Helical minibinder recognition of a Paenibacillus WXG100 protein

A tryptophan in a loop between helices is the most distinctive residue of this site. It belongs to the Trp-X-Gly motif that gives the target, a WXG100 family type VII secretion protein from Paenibacillus, its family name. The binder is an 87-residue miniprotein that lays two helices along the target. All structures and binding effects described here come from computation, and only experiments could confirm them.

Target sequence: MSRISLQMDDLRRAIRQCEQLKQRLHDQEQQMRTIYGRLHDWKGESAEKLSRMMEGFLQGTTVRIQELDTHTEQLQRYISNMEIADRYQQYR

Starting binder: RKPDIRYFIFALLEKMQEEKVKFIEIVLKYLKDLDDDQESPADIEKLIKFLQKLKKQQIEWKEILVEIKEDFEEEEEEEEEEEEEEE

In silico complex, binder last:
């Protein structure tokens, strides 16, 4: 068993963890939008501060999900390229 | 007047942030172990930096949330003190 093959398995696990994180970010965004909608009935300075904080959070989460997707796609392509190179070379 | 739902919202938001930070840490551990091998691709280092930035941002959001919660609790205490003057 080669050291490269063990690293590829660990990389695949890390990618699956990143995909789960992306799903969690999506789920949290949905929950935050529901909560944000309920803040409309809430009055006071703390409610206004929370509303502004949640708006920034929602906007940031959308961008972070896109960035995470880009990173995981790049890593998936690296794994595919390494598998092709390993198979082509001497690994039989 | 909805004091119970407001406390519930704060608790829910705090739990969501804590769970996110913990999951980011799990992913970071896997990636850092791979990066220490010296044969890791540059894409791993970029992902580690992104997740570290994401984790830092989540911690900052939690700190702001705690400050807003403390302001809310202080507002509730002031309202109770005003009601006592009727006696």
């Amino acid at each position: 068993m080669s050291r490269i093959s063990l690293q590829m398995d660990d990389l695949r696990r890390a990618i699956r963890q990143c995909e789960q994180l992306k799903q969690r970010l999506h789920d949290q965004e949905q929950q935050m939008r529901t909560i944000y909608g309920r803040l409309h009935d809430w009055k006071g300075e703390s409610a206004e501060k929370l509303s502004r904080m949640m708006e920034g959070f929602l906007q940031g989460t959308t961008v972070r999900i896109q960035e995470l997707d880009t990173h995981t796609e790049q890593l998936q392509r690296y794994i595919s390229n390494m598998e092709i190179a390993d198979r082509y070379q001497q690994y039989r | 007047r909805k004091p119970d739902i407001r406390y519930f919202i704060f608790a829910l938001l705090e739990k969501m942030q804590e769970e996110k930070v913990k999951f980011i840490e799990i992913v970071l551990k896997y990636l850092k172990d791979l990066d220490d091998d010296q044969e890791s691709p540059a894409d791993i280092e970029k992902l580690i930096k992104f997740l570290q930035k994401l984790k830092k941002q989540q911690i900052e959001w939690k700190e702001i949330l705690v400050e807003i919660k403390e302001d809310f609790e202080e507002e509730e205490e002031e309202e109770e003190e005003e009601e006592e003057e009727e006696e």

Initially, binder R6, I9, F10 and F72 gather around the tryptophan, target W42. The binder's first helix runs past target I35, M32 and L21 toward L11, and its second returns past H71, F57 and L50. Each trial makes replacements in the baseline, the best binder so far, and is compared with it.

1. L47→M + F72→Y. Predicted affinity is much lower, and the starting binder remains the baseline. Methionine keeps the leucine's contacts with target C18 and H71 and adds L68. Tyrosine gives up the phenylalanine's packing on target W42 and only grazes S46, while binder I44 loses target L75. The added hydroxyl may be hard to accommodate, but the cost cannot be assigned to either replacement alone.

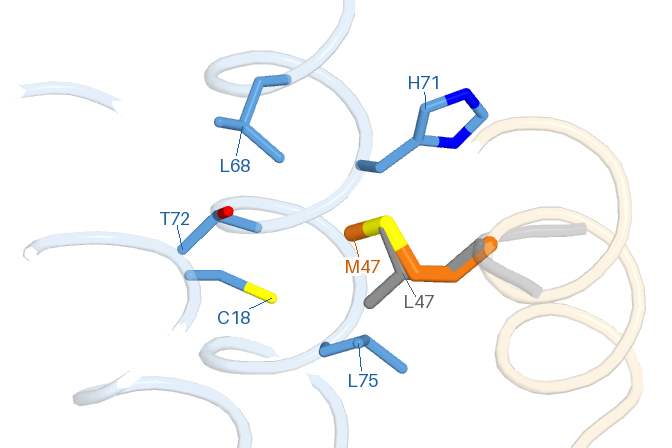
L47→M beside target C18, L68, H71, T72 and L75, with the old side chain in gray, the new one in orange and target residues in blue. Throughout, dashed lines are the polar contacts of just the one model drawn; the discussion ignores those that don't recur across predictions.

2. I68→E + E75→D. This pair is predicted to bind far more weakly and is dropped. In the baseline, binder I68 rests on target S46, K49 and L50, and binder E75 hydrogen-bonds to the side chain and backbone of target S46. The variant has no reliable modelled position. Glutamate might bury a charge against L50, and the shorter aspartate might fall short of S46.

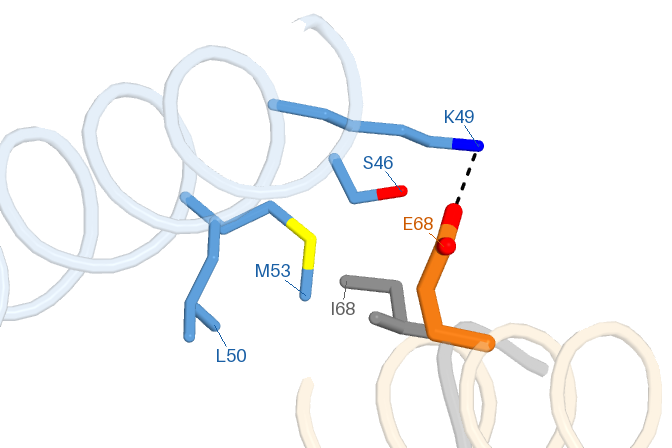
I68→E with target S46, K49, L50 and M53.

3. L13→I + L34→G. Predicted affinity is lower, so neither is kept. Binder L13 reaches target M32, I35, L50 and M54, whereas isoleucine, which branches closer to the backbone, reaches only M32. Glycine removes the packing of binder L34 on target D10 and L11, merely brushing Q7 and D10, and also tends to destabilize helices. Either loss could account for the result.

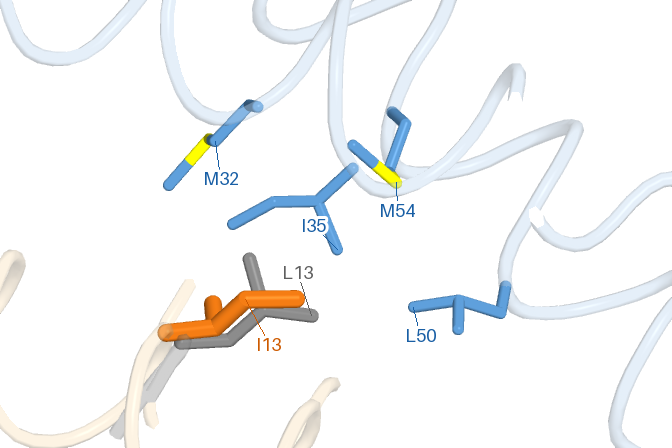
L13→I among target M32, I35, L50 and M54.

4. R6→F + L47→K. The variant is predicted to bind more weakly and is set aside. Phenylalanine trades the arginine's contact with target W42 for L39, S46, A47 and L50. Lysine keeps target H71, loses C18 and hydrogen-bonds to Q74. The binder shifts, bringing its I5 and F8 onto target I35 but taking its I9 and F10 off W42. The new contacts apparently do not repay those surrendered.

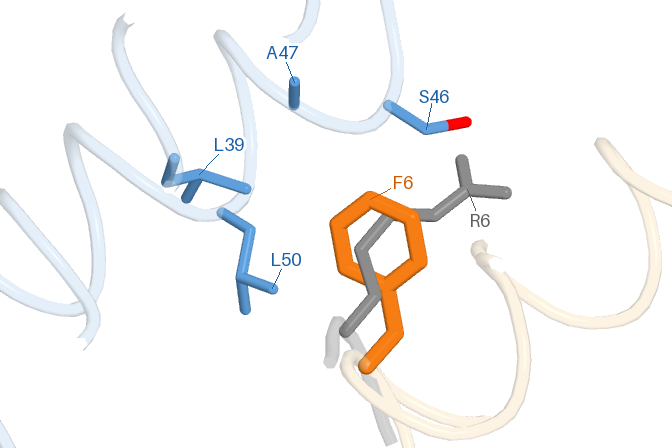
R6→F near target L39, S46, A47 and L50, with the old binder laid onto the new pose.

5. K2→S + L51→E. Predicted affinity is far lower, and the baseline stands. Binder K2 has no stable target contact, and binder L51 only skims target L21, yet the variant finds no dependable placement. These contacts do not explain the result. A charge at position 51 could conceivably disturb the packing between the binder's own helices.

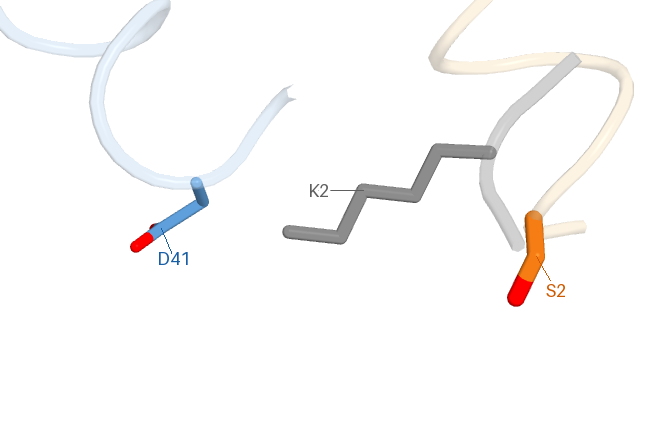
K2→S near target D41, with the variant laid onto the earlier design's pose.

6. F23→V. Predicted affinity is essentially unchanged, and phenylalanine stays. Its ring covers target Q17, Q20, L21 and R24, while valine retains just L21 and R24. The contacts with the two glutamines thus seem to contribute little, and a small nonpolar side chain can serve here.

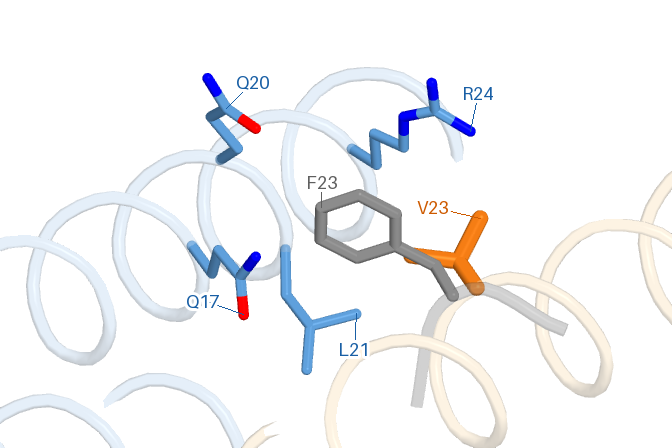
F23→V against target Q17, Q20, L21 and R24.

7. F50→Y. With this single replacement the binder is predicted to bind more weakly, and it is not adopted. Phenylalanine lies against target R64, E67, L68 and H71, but tyrosine holds only the first two. The hydroxyl gains no hydrogen bond and probably keeps the ring from settling against L68 and H71.

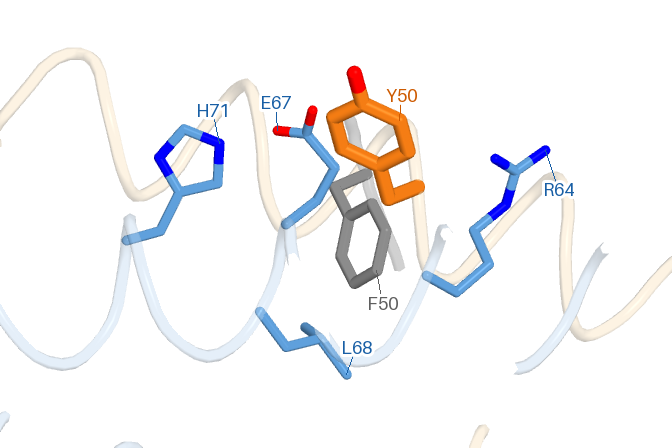
F50→Y beside target R64, E67, L68 and H71.

8. L47→S. Predicted affinity is higher, and this variant becomes the baseline. Serine gives up target C18 but still touches H71 and now hydrogen-bonds to it, a suitable pairing of hydroxyl and imidazole. The binder also shifts: its I5 meets target I35 and L39 and its F8 meets Q31, while its F10 leaves target L50 and its M16 leaves M32. The gain may come from the hydrogen bond, the new seating or both.

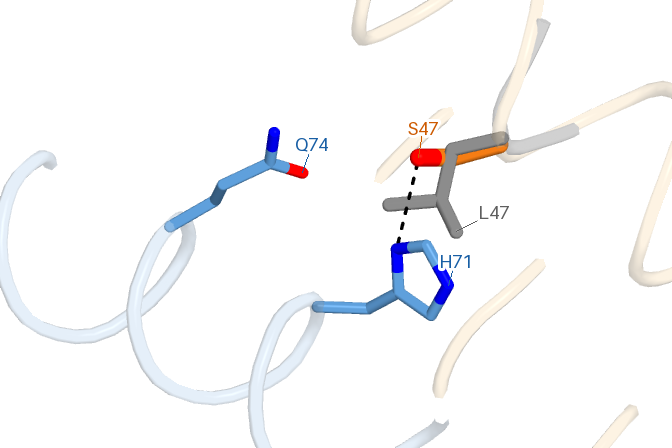
L47→S with target H71 and Q74, the old binder laid onto the new pose.

9. I26→L + F72→W. The result is a much lower predicted affinity, and both are discarded. In the shifted baseline, binder I26 sits on target A14 and C18, and binder F72 on target W42. No convincing arrangement emerges for the variant. Tryptophan may be too bulky beside the loop, or leucine may have the wrong shape for A14 and C18.

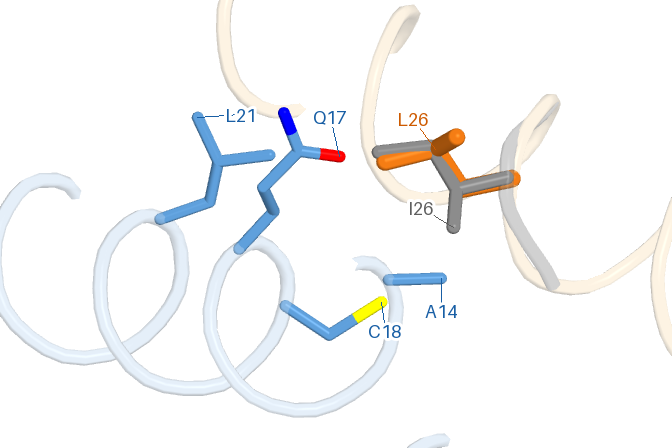
I26→L near target A14, Q17, C18 and L21, with the variant laid onto the earlier design's pose.

10. I5→F + E19→N. This combination is predicted to bind much more weakly and is not carried forward. Phenylalanine moves position 5 from target I35 and L39 to R38 and W42. Binder E19 packs against target L21 and L25, forms a salt bridge with R24 and hydrogen-bonds to Q28. The shorter, neutral asparagine keeps only a glancing contact with R24. Losing that network is plausibly costly, though the phenylalanine may share responsibility.

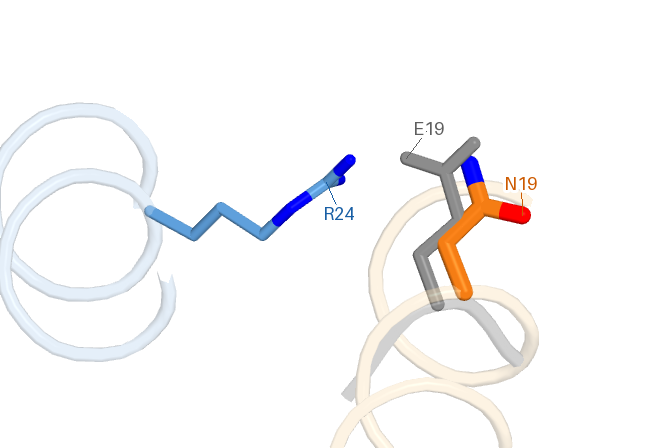
E19→N facing target R24, with the old binder laid onto the new pose.

11. I5→R. Predicted affinity is far lower, so isoleucine remains. In place of nonpolar packing on target I35 and L39, arginine puts a positive charge near target R38. The binder moves, and its F8 loses target Q31 and I35, although its F10 and L13 reach target L50. Repulsion and lost packing probably act together.

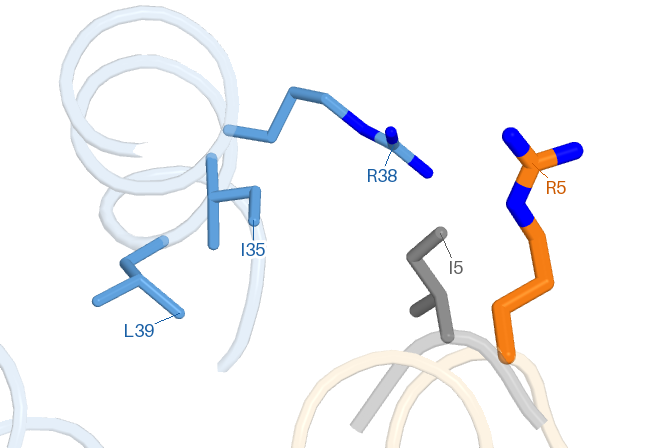
I5→R near target I35, R38 and L39.

12. L13→I + F23→Q. The binder is predicted to bind more weakly, leaving the baseline as it is. Isoleucine again touches only target M32, where leucine in this baseline also reaches M54 and F57. As the binder shifts, position 23 exchanges target C18 and L68 for hydrogen bonds to Q17 and R24 and packing on Q20 and L21. The repeated loss of contacts casts suspicion on I13, although it is never tested alone.

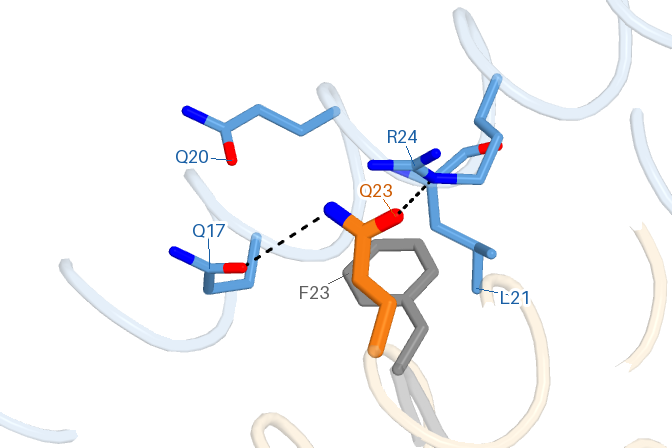
F23→Q among target Q17, Q20, L21 and R24, with the old binder laid onto the new pose.

13. Y30→N. Predicted affinity is much lower, and tyrosine is retained. Its ring spans target L11, A14 and L75, whereas asparagine offers only a hydrogen bond to Q17. The binder moves as well, and its I5 leaves target I35 and L39. A small amide seems a poor substitute for a broad ring on this nonpolar surface.

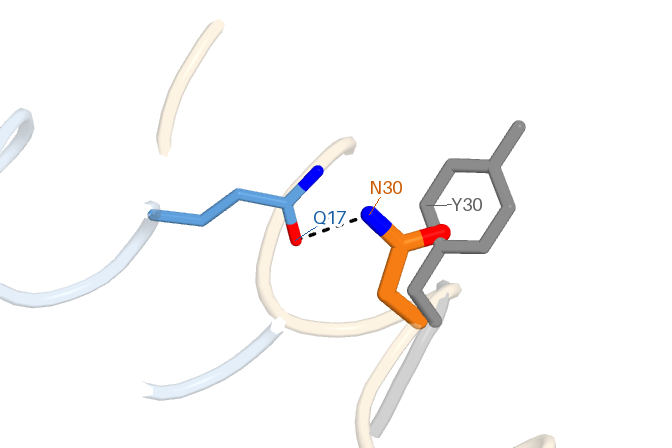
Y30→N with target Q17, the old binder laid onto the new pose.

14. F23→M + F72→L. This variant is predicted to bind more tightly and takes over as the baseline. Methionine lies along target Q20, L21 and R24 instead of C18 and L68. Leucine relinquishes target W42 and lightly touches S46. The binder regains some starting contacts, with its F10 on target L50 and its M16 on Q28 and Q31, while its I5 leaves target I35 and L39. Neither replacement can be credited separately, but an aromatic contact from position 72 to W42 appears dispensable.

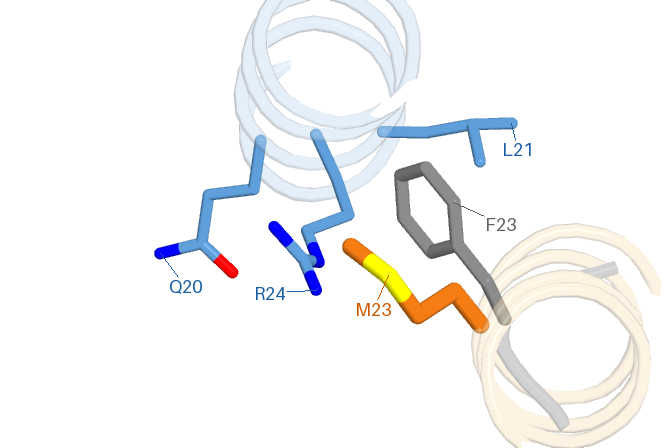
F23→M along target Q20, L21 and R24, with the old binder laid onto the new pose.

15. E19→D. Predicted affinity is lower, and glutamate is kept. Both acids form a salt bridge with target R24, but only glutamate, longer by one methylene, also packs against it. Length therefore appears to matter here even when the charge is preserved.

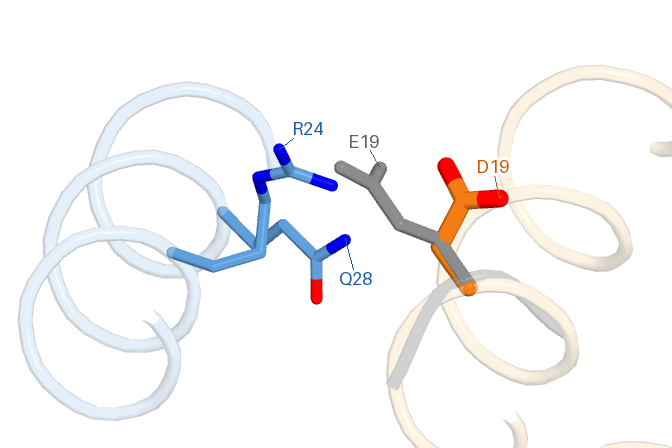
E19→D beside target R24 and Q28.

16. L34→A + W61→F. The pair is predicted to bind more tightly and enters the baseline. Alanine keeps target L11 and replaces packing on Q7 with a backbone hydrogen bond. Phenylalanine keeps the tryptophan's contacts with target M53 and F57 and adds M32 and M54, suggesting that the smaller ring sits deeper among the methionines. Binder E19 gains a hydrogen bond to target Q28, while binder L65 loses target M53. The share owed to each replacement is unresolved.

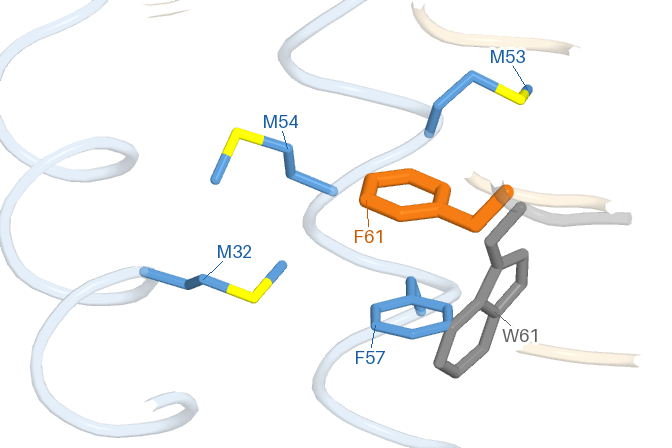
W61→F among target M32, M53, M54 and F57.

The best design overall comes from trial 16 and carries F23→M + L34→A + L47→S + W61→F + F72→L. Its predicted affinity is much higher than that of the starting binder, and its interface is modelled with confidence.

Final binder: RKPDIRYFIFALLEKMQEEKVKMIEIVLKYLKDADDDQESPADIEKSIKFLQKLKKQQIEFKEILVEIKEDLEEEEEEEEEEEEEEE

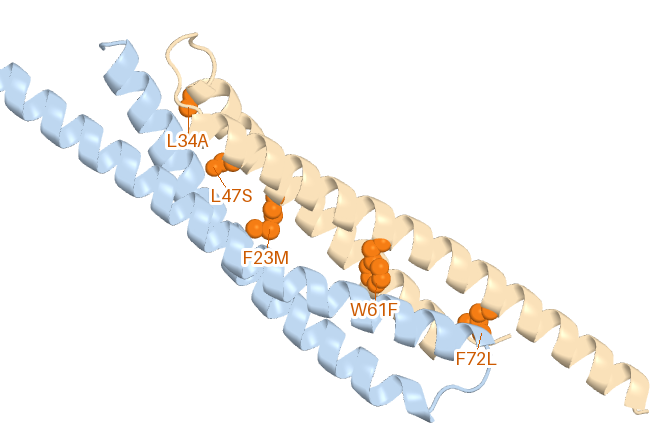
The whole final complex, with the target in pale blue, the binder in pale orange and side chains that differ from the start as orange spheres.

For this target, the predictions favor nonpolar cover over the patch formed by M32, I35, L50, M53, M54 and F57, supplied by binder I9, F10, L13, M16, F61 and I68. Binder R6, I9 and F10 enclose target W42. Further along, they favor tyrosine at binder position 30 beside target A14, and phenylalanine at 50 against target L68 and H71. Methionine at 23, alanine at 34 and leucine at 72 fit, though each arrives as part of a pair.

The favored polar partners are a serine at binder position 47 for target H71 and a full-length glutamate at 19 for target R24 and Q28. Binder D71 and E75 engage target K49 and S46 in the final model, but their separate value is untested.

Single replacements argue against arginine at binder position 5, aspartate at 19, asparagine at 30 and tyrosine at 50. Paired replacements suggest, less firmly, avoiding isoleucine at 13, glycine at 34, acids at 51 or 68, and rings larger than phenylalanine at 72.